# Nanobody side chains against PRTRC system protein C

The target is PRTRC system protein C from Chloroflexota, possibly a single domain of it: MTTQEARYTRRVFKYGDKTFPDPGAEYTAEQVLQHLRQFLPELGHAKTEEKTLDDGTLEITFSKQVTRKGSL

The starting nanobody, numbered sequentially along its chain, is: QVQLQESGGGLVQAGGSLRLSCAASGRTSSIYLVGWFRKAPGKEREFVAAIMWYNGDTYYADSVKGRFAFSRDNAKNTVYLQMNSLKPEDTAVYYCVALAFIRSSSGPPTGILYWGQGTQVTVSS

Here is the predicted structure of the unmutated complex.
Amino acid sequence: MTTQEARYTRRVFKYGDKTFPDPGAEYTAEQVLQHLRQFLPELGHAKTEEKTLDDGTLEITFSKQVTRKGSL
Amino acid sequence: QVQLQESGGGLVQAGGSLRLSCAASGRTSSIYLVGWFRKAPGKEREFVAAIMWYNGDTYYADSVKGRFAFSRDNAKNTVYLQMNSLKPEDTAVYYCVALAFIRSSSGPPTGILYWGQGTQVTVSS
Repeated sequence: MTTQEARYTRRVFKYGDKTFPDPGAEYTAEQVLQHLRQFLPELGHAKTEEKTLDDGTLEITFSKQVTRKGSL
Repeated sequence: QVQLQESGGGLVQAGGSLRLSCAASGRTSSIYLVGWFRKAPGKEREFVAAIMWYNGDTYYADSVKGRFAFSRDNAKNTVYLQMNSLKPEDTAVYYCVALAFIRSSSGPPTGILYWGQGTQVTVSS
């Protein structure tokens, strides 16, 4: 069992104005994102960003990665 | 283990409405979200809509936004997809799918997808 959750009081997951519940401390943010992609096509190339809030909450934000090349 | 039972499919004229139901049983406390996917002949399976199991937030494919509404009965392990303004292009087998997260002591943690049997929706012109 992974014990990384001992470094924060809780996690929240965000994408835009939507919040996703934490499915459990044993899942990394990337694993959560991988499974969410199966249902939400807009997350296909999204990345995770982490920020620890002042109250100890780990805020994990999924951000869409744009892979455009400069001819636009 | 989670079992899903769909109902509410059928034949309807263009512009009509149908309401699909998906009843979950078994280890429903493991469910993270429930969604609907559809498969038409000659096309890849397509995401339609999803609902977060416990907070009720909904997500829709662009092709159905404004026409379909996903909801949950708080007192039951049942979710509903109201399909309005149906078009022939909506013709497909609709599958209820649940994403459940399970714990693993020795391998990478994974989400498990549980699929229903599918219900046919046919929209005639």

All structures and binding effects described here are computed, and none is measured.

## CDR1 and CDR3 at the target's loop and helix

The first design makes the binder mutations Y32L in CDR1 and R103E in CDR3, and it ranks worse than the start. Y32 packs against the target's P21, P23 and L36 and hydrogen-bonds to the P21 backbone, while R103 forms a salt bridge with target E26. The variant has no reliable pose, but leucine cannot make that side-chain hydrogen bond, and glutamate may repel E26. The starting nanobody remains the working design.

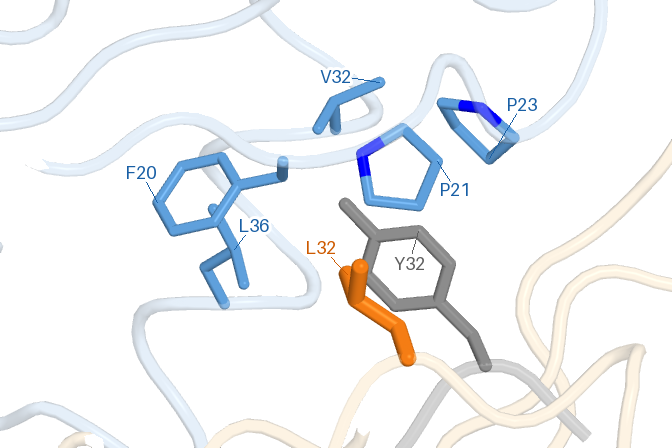
Y32L is shown with the old side chain gray, the new one orange, and target residues including P21, P23 and L36 blue. The close-ups each come from a single predicted structure, whose polar contacts are dashed; the text follows the consensus of the predictions, so the two can differ.

With Y32D, F101G and S105L, computed binding goes down sharply. In CDR3, F101 lies against target P23, Y27 and H35, whereas S105 has no lasting contact. The new complex is uncertain, though removing the rings at both 32 and 101 plausibly leaves target P23 uncovered.

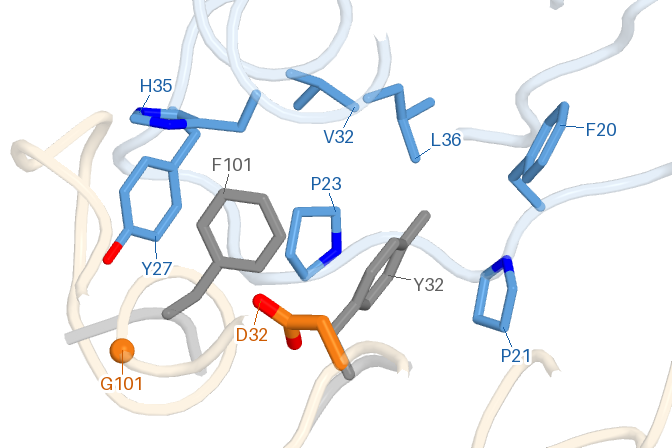
Y32D and F101G are overlaid on the earlier pose, near target P21, P23, Y27 and H35.

The combination of Y32W, L33V and F101L is disfavored by the calculation. L33 in CDR1 normally touches F39 on the target's helix. Valine has less reach, and leucine at 101 lacks a flat aromatic face, but without a dependable pose these remain possible causes only.

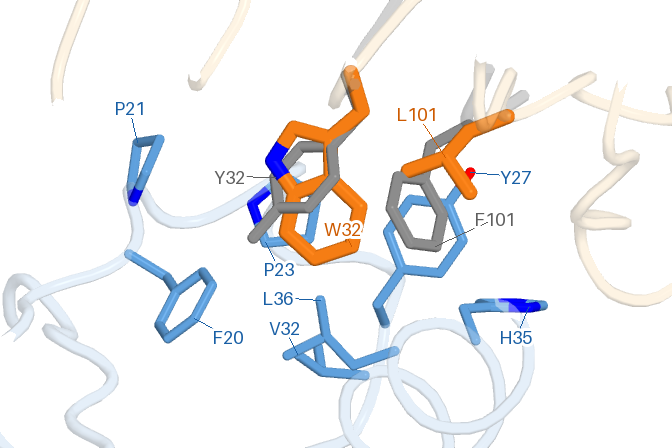
Y32W and F101L appear beside target P21, P23, Y27 and H35.

A design with Y32D, F101Y and G111T is expected to be a weaker binder. G111 in CDR3 originally hydrogen-bonds to target H35 through its backbone. The new contacts are unresolved. Threonine may constrain that backbone, and aspartate at 32 brings a charge to a largely nonpolar patch.

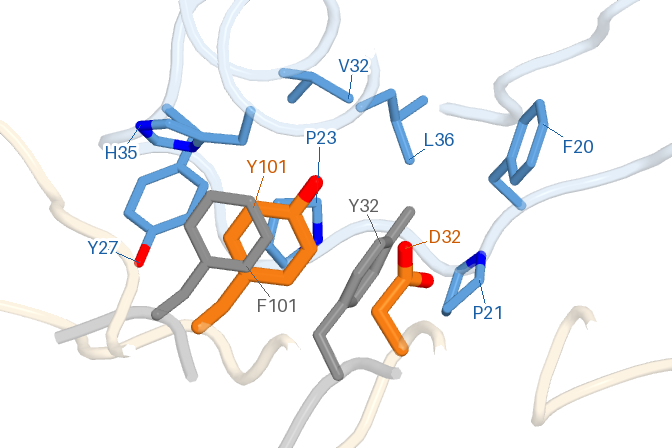
F101Y and Y32D are drawn with target P21, P23, Y27 and H35.

Pairing N55G in CDR2 with L99F in CDR3 ranks worse. N55 only grazes target T19 and P21, while L99 rests on target H35 and F39. A phenyl ring might crowd the helix, although the variant cannot be placed well enough to tell.

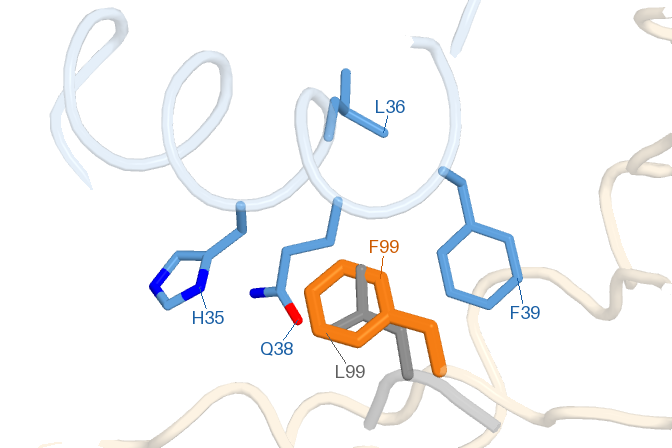
L99F is shown by target H35, L36, Q38 and F39.

Computed binding also falls with A50Y, R103K and G111E. A50 in CDR2 lies at the edge of contact with target F39, where tyrosine may be too large. Lysine keeps the positive charge suited to target E26, but no trustworthy model shows whether the salt bridge survives.

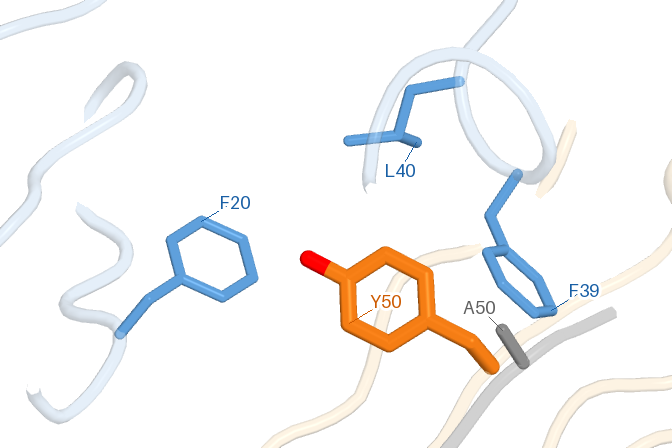
A50Y is shown near target F20, F39 and L40.

Y32G with L99I is strongly disfavored by the calculation. Glycine removes the whole side chain that covers target P21, P23 and L36, and isoleucine moves a branch closer to the backbone beside target F39. The binding geometry is unsettled, so lost packing is an inference.

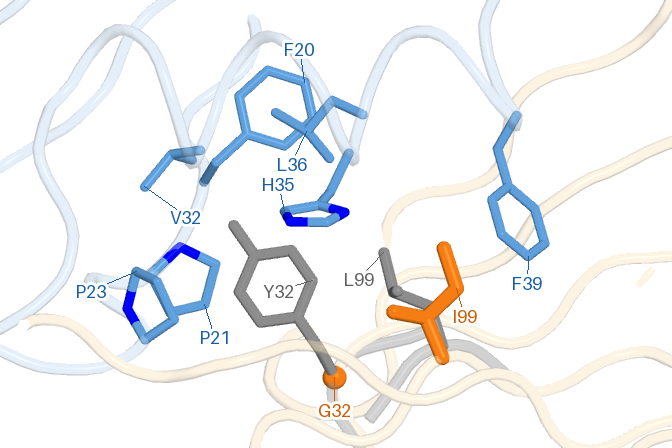
Y32G and L99I are superimposed on the earlier pose, with target P21, P23, H35 and F39.

## CDR2 at the target's strand, with CDR1 and CDR3

The design with Y32W, Y59F and G111P ranks about the same as the working design and is not kept. W32 loses the hydrogen bond to target P21 but retains the packing and adds target V32. F59 in CDR2 covers target K18, F20 and L40 just as tyrosine does, which suggests that the hydroxyl is dispensable. P111 packs against target H35 in place of the backbone hydrogen bond.

Elsewhere, binder D57, P108 and P109 gain contacts with target K18, E26 and Y27 respectively, while binder L99 loses target H35 and L113 loses target Q38. These gains and losses may cancel. Since tryptophan is tolerated here, it need not be the cause of the third design's decline.

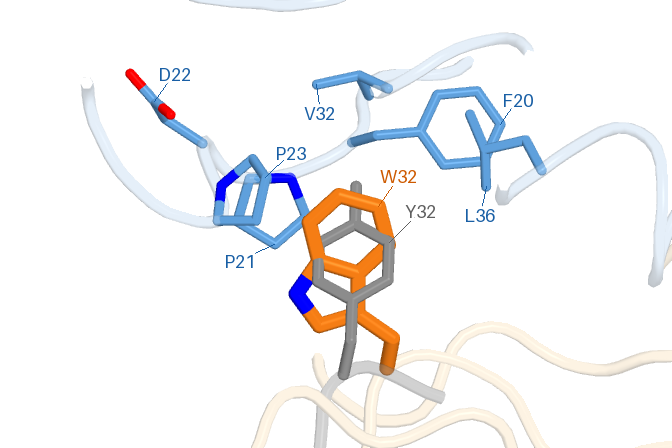
Y32W is drawn among target P21, P23, V32 and L36.

T58I, Y59R and F101Y together give a design expected to bind more weakly. T58 in CDR2 only brushes target K18. No clear pose emerges, but arginine at 59 would replace a ring on target F20 and L40 and put a positive charge near that lysine.

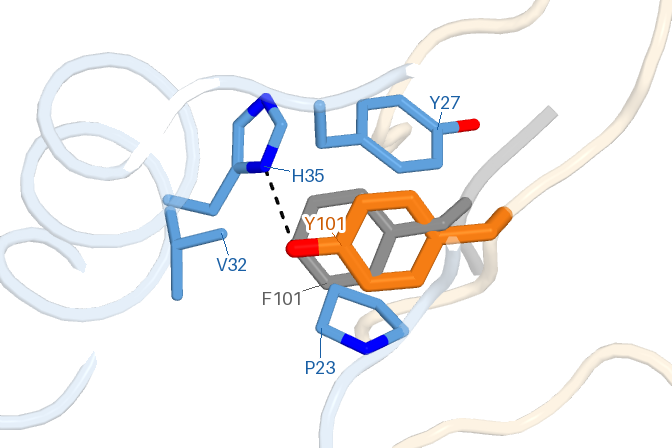
F101Y is shown with target P23, Y27, V32 and H35.

The calculation disfavors Y32R, Y59L and G111N. This design removes the rings that cover the target's prolines and strand, and alters the residue bonded to target H35. Its placement is doubtful, and no one mutation can be singled out.

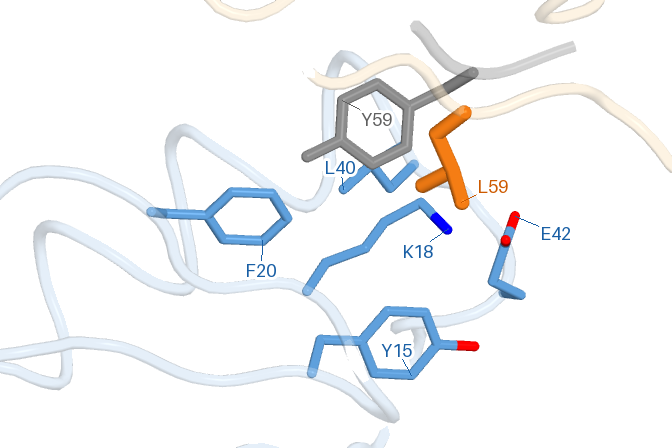
Y59L is drawn near target K18, F20 and L40.

## The edges of the target's helix

With V34M in CDR1, T58L in CDR2 and L113E in CDR3, computed binding goes up, and this becomes the working design. M34 and L58 remain as marginal as their predecessors, near target F39 and K18 respectively. E113 keeps contact with target F39 but gives up Q38.

The gains appear elsewhere: binder L33 reaches target L40, Y54 meets target P21, and framework R45 hydrogen-bonds to the backbone of target Q38. A small resettling of the interface may be responsible, since the mutated residues' own contacts do not explain the result.

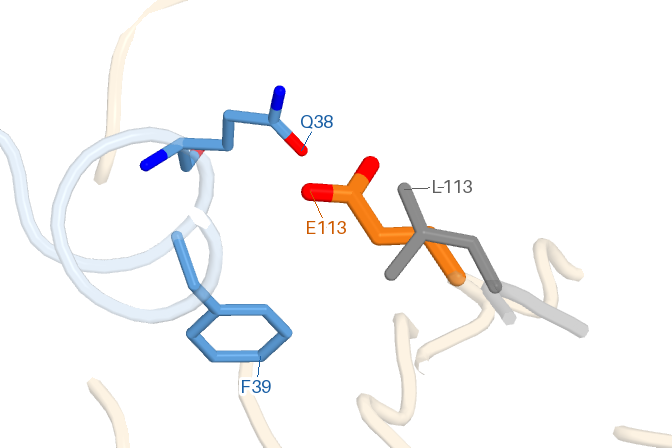
L113E is shown beside target Q38 and F39.

Adding T110K and G111R in CDR3 gives a design that ranks far better, and both mutations are carried forward. In the preceding model, T110 makes a backbone hydrogen bond to target Y27, and G111 only skims target Y27 and H35. Now K110 hardly meets Y27, but R111 packs along target H35 and Q38 and hydrogen-bonds to the H35 backbone and to Q38.

Binder D57 also gains target K18, and P108 gains target E26 and Y27. The R45 hydrogen bond disappears, as does the packing of P109 on target E26 and E113 on target F39. Arginine's long stem and hydrogen-bonding tip plausibly suit this helix, although its effect is not separated from that of T110K.

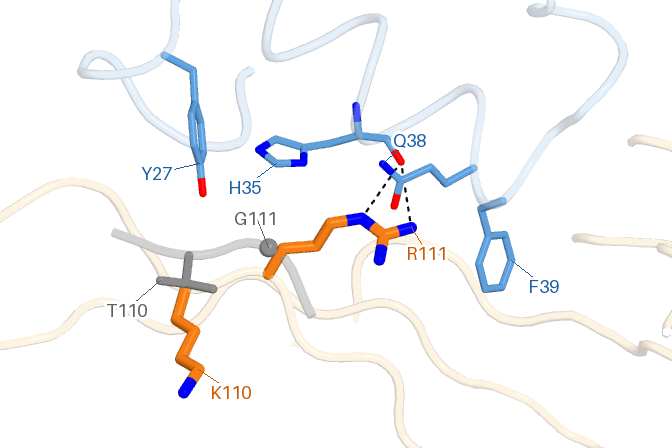
G111R and T110K appear with target Y27, H35, Q38 and F39.

## CDR2 and the surrounding contacts

Y59R with P108V is expected to be a much weaker binder than the new working design. Arginine again displaces the ring beside target K18, F20 and L40. Valine replaces a proline that lies on target E26 and Y27 and may stiffen CDR3. Either could matter, as the model gives no firm arrangement.

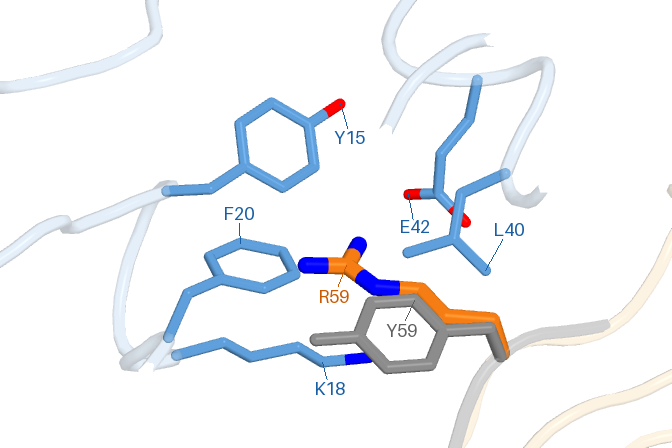
Y59R is laid over the earlier pose, near target K18, F20 and L40.

Computed binding drops steeply with A50V and N55D, and the binder shifts on the target. A50 packs against target F39 in the working design, whereas V50 meets L40. Position 55 moves from the fringe of target T19 to contact K18.

Binder D57 gains a salt bridge with target K18, and L99 gains target H35 and L36. However, framework F47 loses target L40, M52 loses target P21, and L58 loses its backbone hydrogen bond to target K18. Extra bulk at 50 or the new charge at 55 may displace CDR2, and a new salt bridge does not guarantee a better prediction.

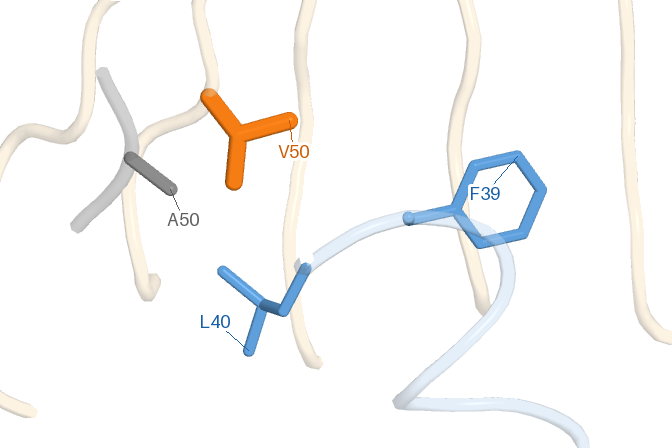
A50V is shown next to target F39 and L40.

The design carrying Y54D in CDR2 and F101P ranks far worse. Y54 rests on target P21, and F101 on target P23, Y27 and H35. New contacts cannot be assigned, but both rings are gone, and proline may also distort CDR3.

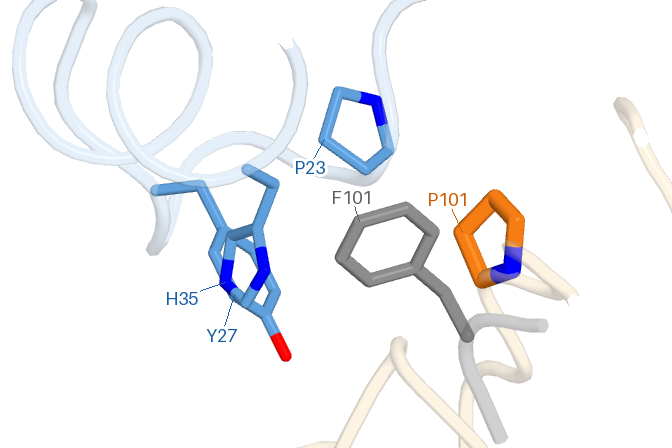
F101P is drawn with target P23, Y27 and H35.

L33Y with K110A is heavily disfavored by the calculation. L33 fits against target F39 and L40, while K110 makes only a glancing contact with target Y27. Crowding by tyrosine is a reasonable guess, though the pose is uncertain and an indirect role for the lysine remains possible.

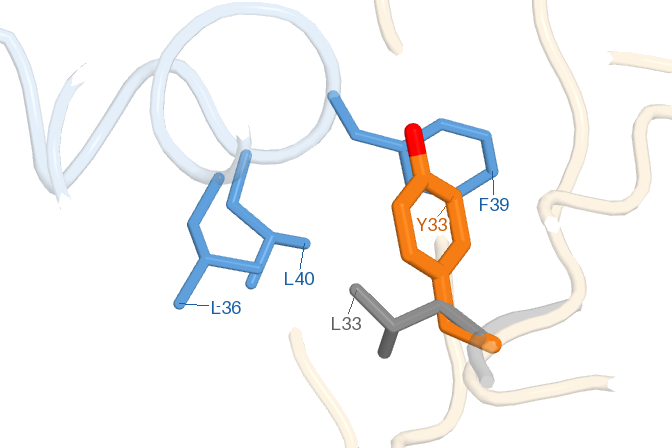
L33Y is overlaid on the earlier pose beside target L36, F39 and L40.

For Y54F, L58S and P108L, computed binding goes far down. Phenylalanine keeps a ring for target P21, and serine could in principle keep the backbone hydrogen bond of L58 to target K18. Losing proline beside target E26 and Y27 may loosen CDR3, but with no convincing pose the cause stays open.

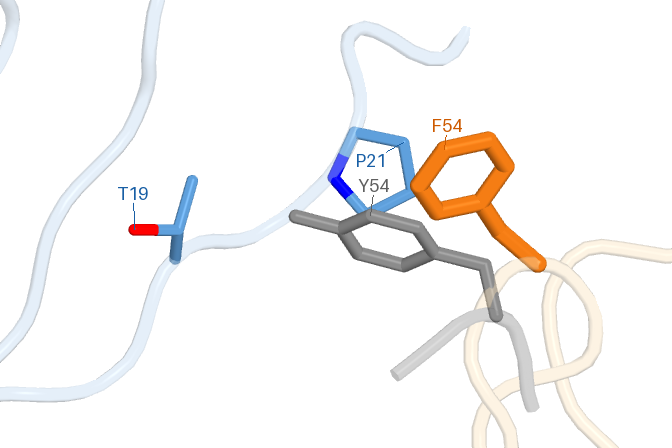
Y54F is shown near target T19 and P21.

## Contacts spanning the target's loop and helix

Y32G and R111N give a design expected to bind much more weakly. Y32 by now covers target F20 as well as P21, P23 and L36, and glycine removes all of that side-chain packing. Asparagine is probably too short to span target H35 and Q38 as arginine does, although its position is not reliably modelled.

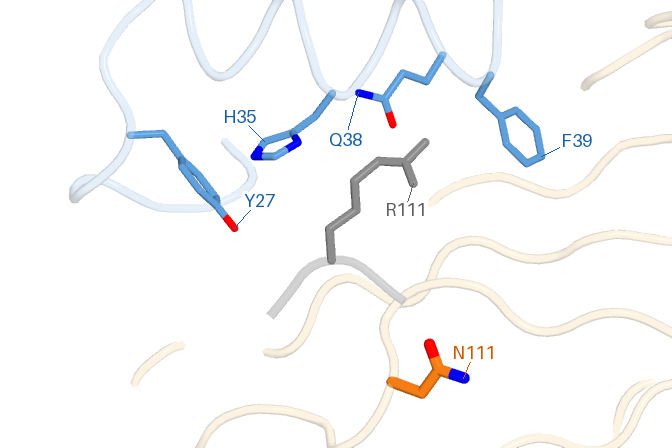
R111N is superimposed on the earlier pose, with target H35, Q38 and F39.

Combining Y54L, R103H and R111T ranks far worse. Leucine replaces the ring on target P21, mostly uncharged histidine replaces the salt-bridge partner of target E26, and threonine has little reach toward target H35 and Q38. The complex is poorly defined, so these likely losses cannot be weighed separately.

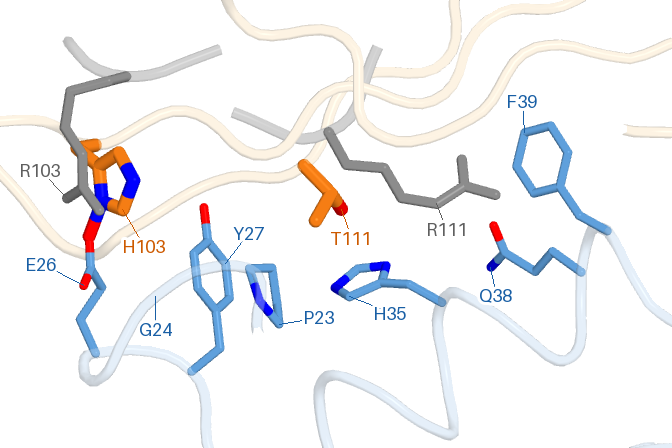
R111T and R103H are drawn with target E26, Y27, H35 and Q38.

## What the target wants from a binder

The best design carries V34M, T58L, T110K, G111R and L113E. It ranks far better than the start, and its interface is predicted with moderate confidence.

Its sequence is: QVQLQESGGGLVQAGGSLRLSCAASGRTSSIYLMGWFRKAPGKEREFVAAIMWYNGDLYYADSVKGRFAFSRDNAKNTVYLQMNSLKPEDTAVYYCVALAFIRSSSGPPKRIEYWGQGTQVTVSS

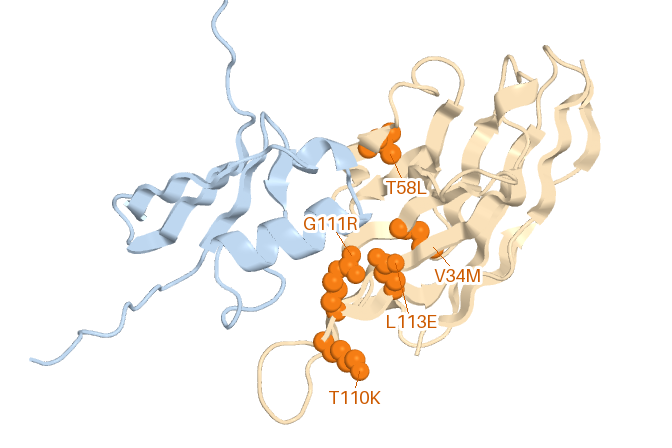
The final complex shows the target in pale blue, the binder in pale orange, and side chains that differ from the start as orange spheres.

The predictions favor nonpolar cover for the target's F39 and L40, supplied by binder L33, F37, F47, A50, V97 and L99. They also favor aromatic rings at binder 32, 54 and 101 along the target's proline-rich loop, and at 59 beside target K18 and F20, with M52 filling in against target F20 and P21. Tryptophan at 32 and phenylalanine at 59 are tolerated in one combination.

At the polar edges, the favored design has R103 facing target E26, R111 reaching target H35 and Q38, and the backbone of L58 bonded to target K18. Its prolines at 108 and 109 lie against target Y27.

The predictions argue against stripping the aromatic rings, placing charge at 32 or 59, enlarging 33, 50 or 99, and replacing P108 or either interface arginine. Every design changes several residues at once, so these preferences are inferred from combinations.